Nanobody mutations against Sirex odorant binding protein 9

The target is odorant binding protein 9 from Sirex: MEKLRLVIILTLCFQTILIRAKLPDWVPPDIIELVAEDKKRCMDEHKVDQATIDKADNGDIPNEQNIKCYMHCMMESFSVIDENGEIEEETFVGFLPEQFQTKARQSLSACANKGGADPCDKLYNTMMCFIPLAPELWYVL

The starting nanobody, numbered sequentially along its chain, is: QVQLQESGGGLVQPGGSLRLSCAASGTNISNHIVGWYRQAPGKERELVASILTPRKTKYAESVEGRFTISRDNVKNTLYLQMNSLKPEDTAMYYCRDVWRGSWGQGTQVTVSS

Folding the sequences together gives this model.
Amino acid sequence: MEKLRLVIILTLCFQTILIRAKLPDWVPPDIIELVAEDKKRCMDEHKVDQATIDKADNGDIPNEQNIKCYMHCMMESFSVIDENGEIEEETFVGFLPEQFQTKARQSLSACANKGGADPCDKLYNTMMCFIPLAPELWYVL
Amino acid sequence: QVQLQESGGGLVQPGGSLRLSCAASGTNISNHIVGWYRQAPGKERELVASILTPRKTKYAESVEGRFTISRDNVKNTLYLQMNSLKPEDTAMYYCRDVWRGSWGQGTQVTVSS
């Protein structure tokens, strides 16, 4: 009984932390505050909940328009991608630590010119190419 | 070794202006996420302004329209222009390079008659 209660309490605490602790350890916690307003706007606009964002953060991106457009909305809010789904490479790698930027450039370049039915789908296709090449660099806020 | 050095703080009257500088050495901050934070006595450190990308800046609501963040890539220096200063702006101001985890030592801003 006491051991089971302790496990339940620890699980509840870890799930609260997991809402924000799904990000890689090298992502500074400051970035959560910096993006919070745009995150709320993009979640509301595209009807996306945190559970779906957590799946995408883990590399399991549902092929559904709402999460694809959420990711596009977030990237466009910071000028990482334009309205046509074209990624600005130097801005993209600027959201990564310096030691990862070379691999990120190479991986993104290898995924260049992916098409799609719309800018959100184009981004999705680019990321589905990128994630296998550099899975340790992937995260979604 | 990365170093951030703040300067330009001081005592100023309400309505006055100050320009804070943060000189970076040991790294080039031109493509980094950088910002200014402040901490008043007895309060938590709070975001004042940040440059997230070359075209995206963020401001705390309390300073929007009064403060301007900018970066000089030639001098490798981050600035905070502070206009229409209020007593509530009294704090220690810190420069930060977000991805490097670096903080400066701080520069005191005091707004008082």

All structures and outcomes here are computed, not measured, and real binding may differ.

Problem: The starting design is the first baseline. In the binder, R55 in CDR2 grazes target S79, and V98 in CDR3 rests against target P28 and D30. Is R55F with V98E predicted to improve binding, or is it a liability?

Solution: It's a large predicted liability, and the variant cannot be placed reliably on the target. A glutamate beside D30 may bring like charges together, though R55F could also contribute.

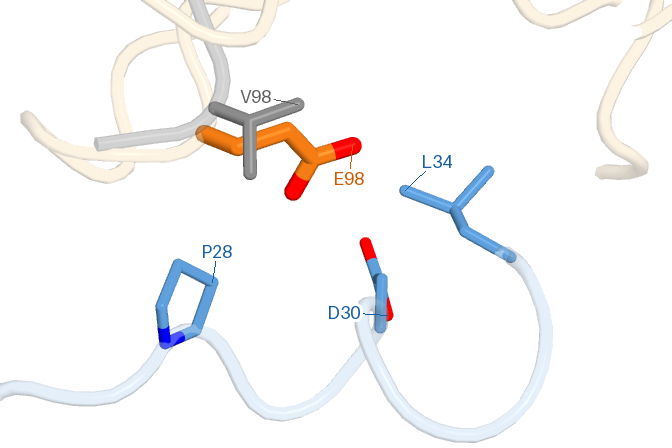
V98E near target P28, D30 and L34, with the old side chain gray, the new one orange and target residues blue. In every panel, a dashed line is a polar contact in that particular model; the description keeps to bonds found in a majority of the models.

Problem: Binder L52 in CDR2 lies against target L34 and F78, while R96 in CDR3 forms a salt bridge with target D30. What's the verdict on L52F with R96A?

Solution: Unfavourable, with far weaker predicted binding and no dependable model of the complex. Alanine cannot pair with D30, and phenylalanine may crowd the space that leucine fills.

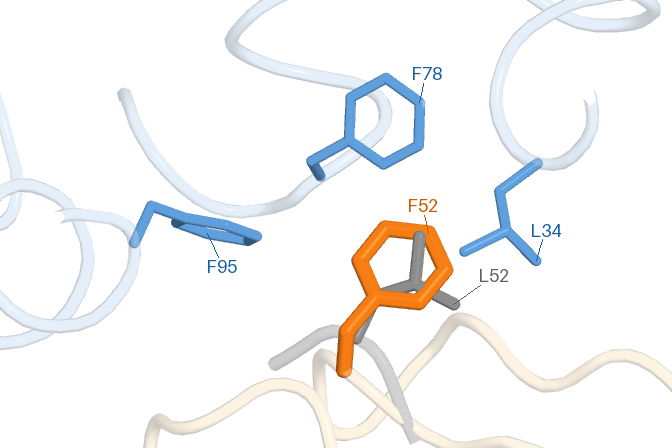
L52F with target L34, F78 and F95.

Problem: Binder K56 in CDR2 pairs with target D38 and, like L52, touches target F78. How does L52K with K56T look for binding?

Solution: Poor; predicted binding deteriorates sharply, leaving the arrangement uncertain. Lysine at 52 would put a charge among hydrophobic residues, and threonine at 56 gives up the charge facing D38.

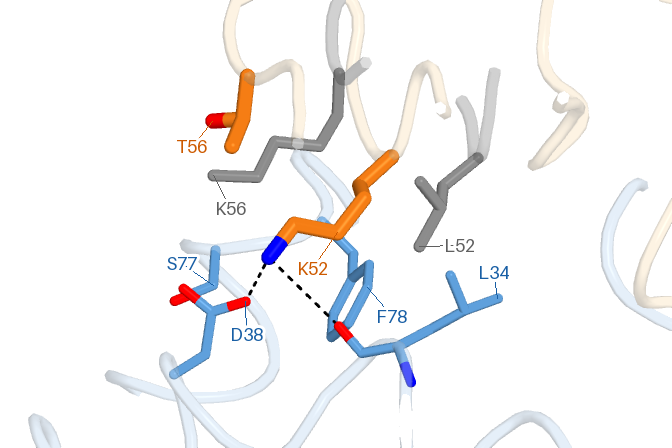
L52K and K56T with target L34, D38, S77 and F78.

Problem: Binder I33 in CDR1 contacts target F95, and K58 in CDR2 forms a salt bridge with target D38. In your view, should I33V with K58T make the binder stick better?

Solution: No, predicted binding is far worse, and no trustworthy fit emerges. Valine may reach F95 less well, but its effect cannot be separated from that of K58T.

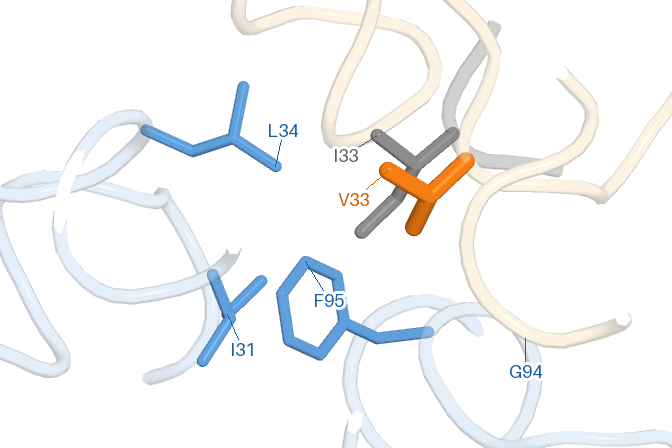
I33V with target I31, L34, G94 and F95.

Problem: Binder I33 meets target F95, and R100 in CDR3 pairs with target E98. Does I33F with R100K improve binding, or is it a liability?

Solution: It's a predicted liability, with the binder's placement left in doubt. Lysine keeps the positive charge, so the bulkier ring at 33 is a plausible, unproven cause.

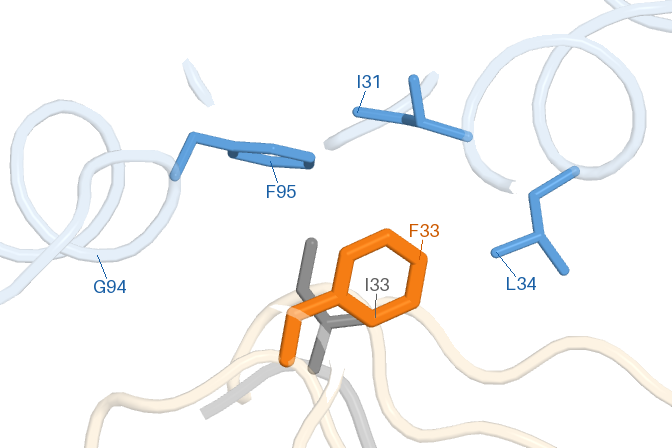
I33F with target I31, L34, G94 and F95.

Problem: Binder W99 in CDR3 spreads across target W26, V27, P28, I31, F95, L96 and P97 and hydrogen-bonds to the G94 backbone. K56 contacts target D38 and F78. What's the verdict on K56A with W99L?

Solution: Unfavourable: predicted binding is far weaker, without a credible bound structure. Alanine removes a charge and leucine reshapes a hydrophobic contact, and either or both may matter.

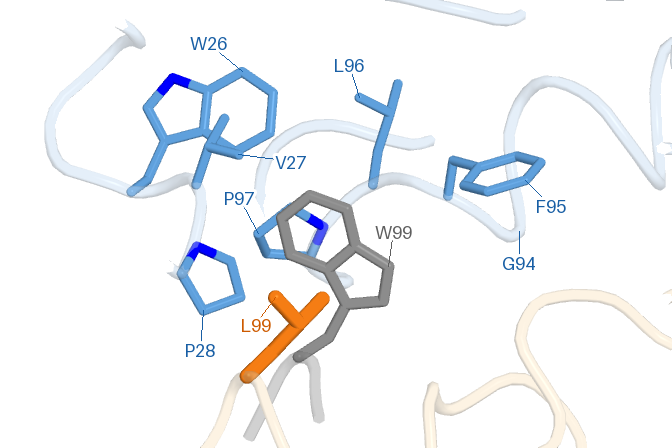
W99L with target W26, V27, P28, G94, F95, L96 and P97.

Problem: Binder T53 in CDR2 nestles among target F78, T91 and F95, hydrogen-bonding to the F78 backbone. R96 pairs with target D30. How does T53Y with R96Y look?

Solution: Poor; predicted binding falls steeply, and the complex cannot be modelled with confidence. Tyrosine may be too large for the space at 53, and at 96 it cannot form a salt bridge.

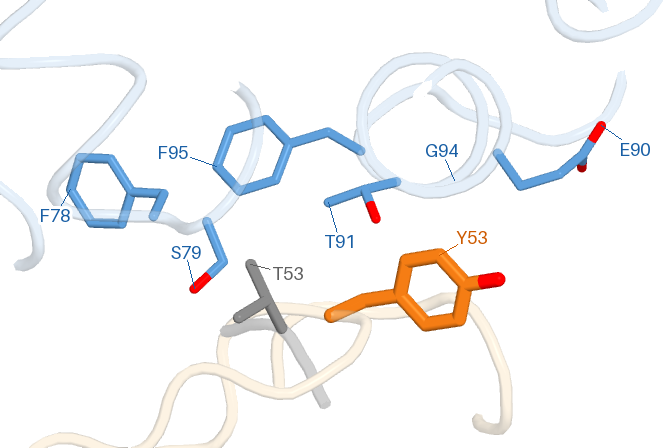
T53Y with target F78, S79, E90, T91, G94 and F95.

Problem: Binder K56 touches target D38 and F78, and V98 touches target P28 and D30. Would you expect K56N with V98M to make the binder stick better?

Solution: No, predicted binding is worse. N56 keeps F78 but trades the salt bridge for a hydrogen bond to the target's S77 backbone. M98 adds target L34, while binder W99 loses target V27. The new contacts apparently fail to offset the changes around them.

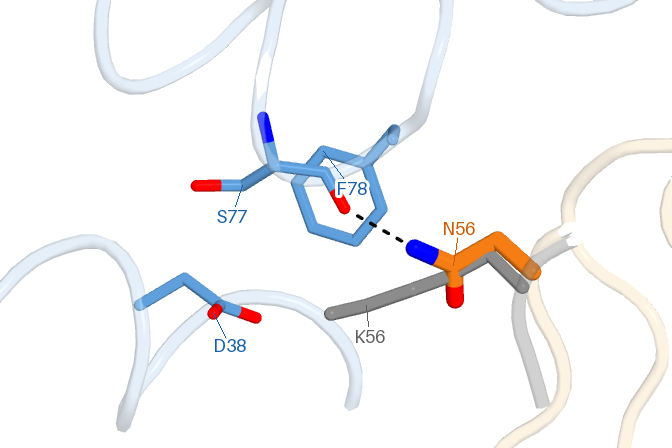
K56N with target D38, S77 and F78.

Problem: Binder H32 in CDR1 has no lasting target contact, and L52 lies against target L34 and F78. Does H32G with L52V improve binding, or is it a liability?

Solution: It improves predicted binding, and both mutations enter the baseline. V52 keeps L34 and F78 and gains F95, while binder I33 gains target I31. The gain comes despite K56 losing its D38 salt bridge and W99 losing V27. Compact valine may let the hydrophobic surfaces settle closer. G32 makes no steady contact but could help by loosening its loop, so neither mutation earns sole credit.

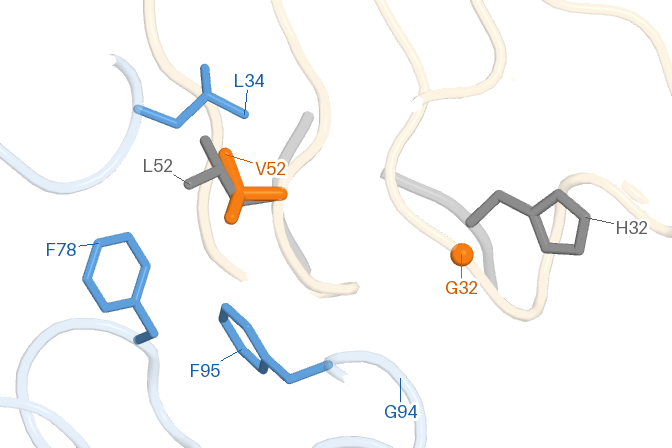
L52V and H32G with target L34, F78, G94 and F95.

Problem: In this baseline, binder T53 still hydrogen-bonds to the target's F78 backbone amid F78, T91 and F95, and R55 leans on target S79. What's the verdict on T53I with R55L?

Solution: Unfavourable, with far weaker predicted binding and an unresolved placement. Isoleucine, like tyrosine earlier, adds bulk at 53 that may not fit, while leucine removes a polar group beside S79.

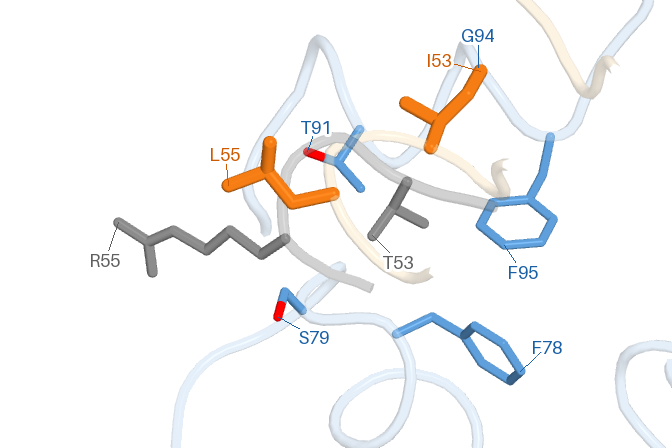
T53I and R55L with target F78, S79, T91, G94 and F95.

Problem: Binder I33 now touches target I31 and F95, and V52 touches target L34, F78 and F95. How does I33T with V52N look?

Solution: Poor; predicted binding deteriorates greatly, and no reliable complex results. Both mutations bring polar groups to a hydrophobic patch, probably shedding water without finding good hydrogen-bond partners.

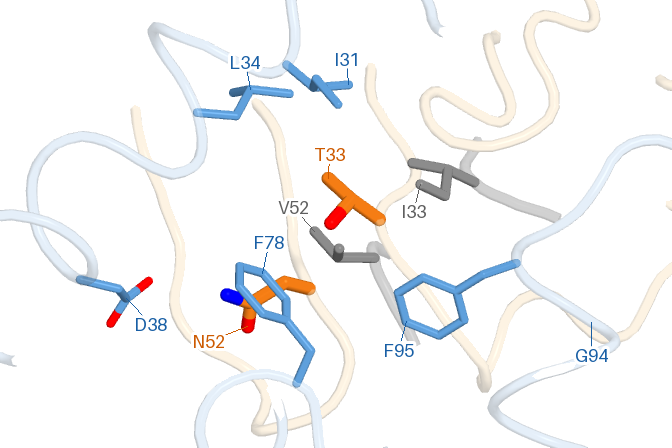
V52N and I33T with target I31, L34, D38, F78, G94 and F95.

Problem: Binder N31 in CDR1 makes a backbone hydrogen bond with target Q101, and R96 pairs with target D30. Do you think N31Q with R96N makes the binder stick better?

Solution: No, predicted binding is worse. Q31 only skims target G94 and Q101, and N96 hardly reaches D30. Binder Y37, in the framework, loses its hydrogen bond to D30, and V52 loses target L34. Asparagine may be too short at 96, though the weakened contact at 31 could matter too.

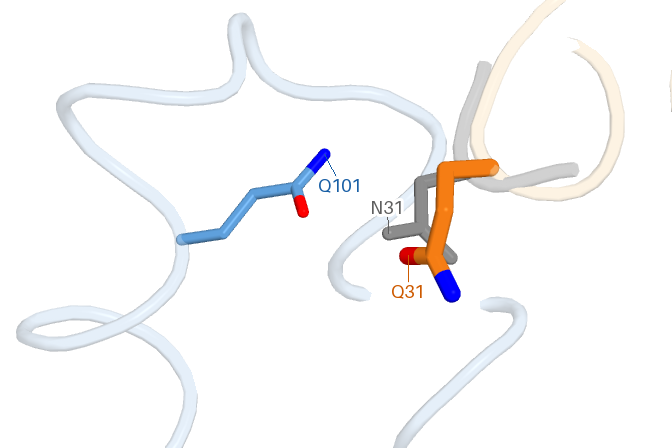
N31Q with target Q101.

Problem: Binder R96 and R100 form salt bridges with target D30 and E98, respectively. Does R96Q with R100S improve binding, or is it a liability?

Solution: Neither; it's predicted to be about neutral, and the baseline stays. Q96 hydrogen-bonds to D30, although binder Y37 and V98 lose their contacts there, and S100 has no steady partner. The E98 bridge therefore seems dispensable, and a neutral side chain may suffice at 96 if it reaches D30.

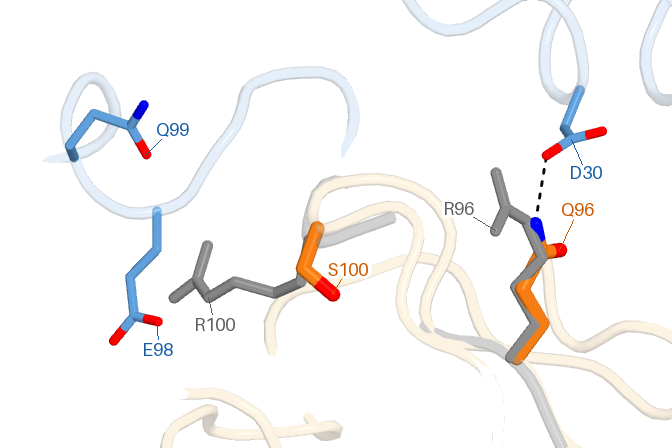
R96Q and R100S with target D30, E98 and Q99.

Problem: Binder P54 in CDR2 brushes target T91, and R96 pairs with target D30. What's the verdict on P54A with R96T?

Solution: Unfavourable: predicted binding is far weaker, and the binder's position is uncertain. Threonine is probably too short to reach D30, and removing proline may also relax the CDR2 turn.

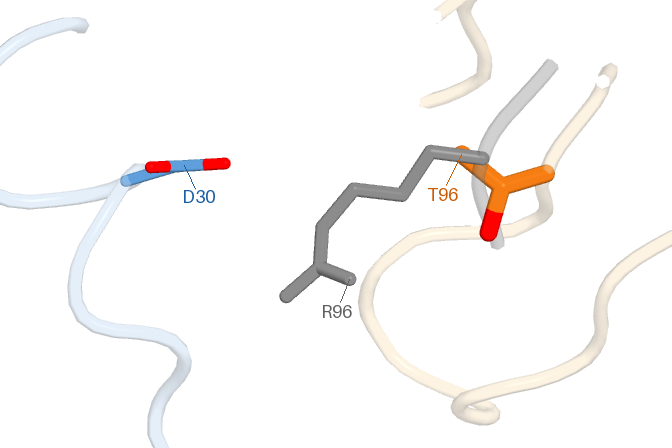
R96T with target D30.

Problem: Binder K58 pairs with target D38 and touches F78. W99 covers target W26, P28, I31, F95, L96 and P97 and hydrogen-bonds to the G94 backbone. How does K58I with W99I look?

Solution: Promising: predicted binding improves, and both mutations join the baseline. I58 just grazes target L34, and I99 keeps a smaller footprint on F95 and P97. Binder K56 regains its D38 salt bridge, and framework L47 gains target E33. K56 may take over from K58, but the contacts don't fully explain the gain. Evidently neither K58 nor W99 is essential, despite the earlier variants containing K58T and W99L.

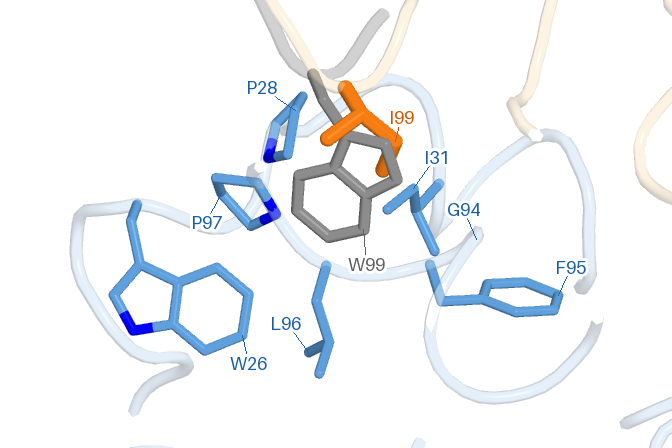
W99I with target W26, P28, I31, G94, F95, L96 and P97.

Problem: Binder T53 hydrogen-bonds to the target's F78 backbone and contacts F78, T91 and F95. K56 pairs with target D38 and touches F78. In your view, should T53G with K56R make the binder stick better?

Solution: Yes, predicted binding improves greatly, and this variant becomes the baseline. R56 keeps F78 and forms salt bridges with both target E37 and D38. G53 only skims F78 and F95, but binder P54 now settles against target S79 and T91, while R55 stops leaning on S79. Glycine may let the loop sit closer, and arginine's broad charged tip suits adjacent acids. Their shares are not separated.

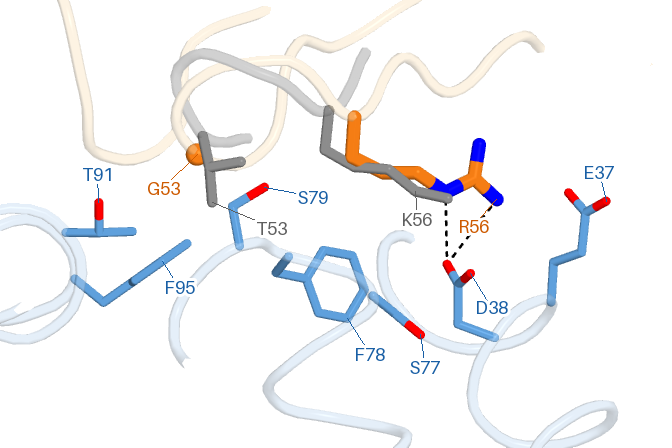
K56R and T53G with target E37, D38, S77, F78, S79, T91 and F95.

Problem: Binder R56 pairs with target E37 and D38 and touches F78, and R96 pairs with target D30. Does R56K with R96K improve binding, or is it a liability?

Solution: Neither; predicted binding is about unchanged, so the baseline stays. K56 keeps D38 and F78 but not E37, K96 keeps the D30 bridge, and binder I99 loses a contact with target L96. Lysine seems adequate at both positions, hinting that the preceding gain owes more to T53G than to the E37 bridge.

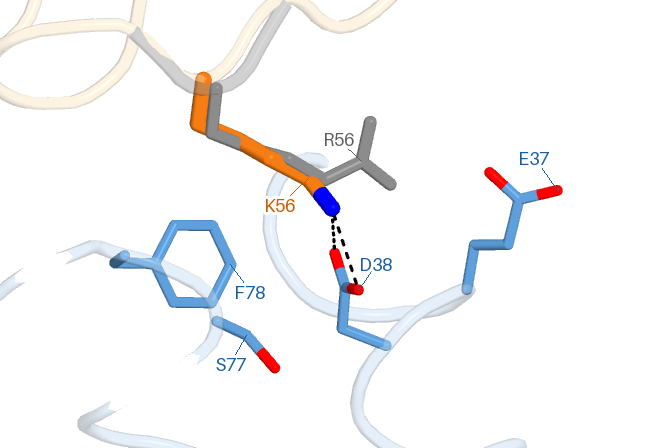
R56K with target E37, D38, S77 and F78.

The best design overall carries H32G, L52V, T53G, K56R, K58I and W99I. It is predicted to bind far better than the start, with a confidently modelled interface: QVQLQESGGGLVQPGGSLRLSCAASGTNISNGIVGWYRQAPGKERELVASIVGPRRTIYAESVEGRFTISRDNVKNTLYLQMNSLKPEDTAMYYCRDVIRGSWGQGTQVTVSS

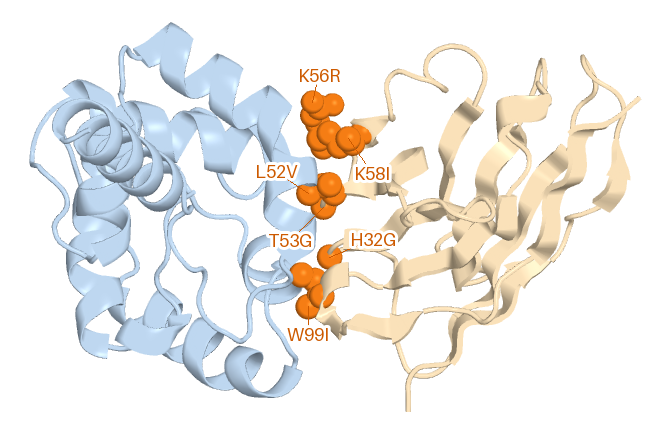
The final complex, with the target pale blue, the binder pale orange and side chains that differ from the start as orange spheres.

Because every variant pairs mutations, preferences at single positions are inferences. The predictions favor modestly sized aliphatic side chains against the target's hydrophobic surface: binder I33 on F95, V52 on L34, F78 and F95, V98 beside P28, and I99 on F95, L96 and P97. They also favor glycine at binder 53, with P54 against target S79 and T91 and R55 hydrogen-bonding to S79.

Around that surface, the target's acids call for long polar partners. Arginine or lysine at binder 56 serves D38, and arginine, lysine or glutamine at 96 serves D30, which framework Y37 also hydrogen-bonds in the best design. Charges at binder 58 and 100 appear optional. The predictions argue against polar or aromatic replacements at 33 and 52, extra bulk at 53, short or aromatic residues at 96, and an acid at 98 facing target D30.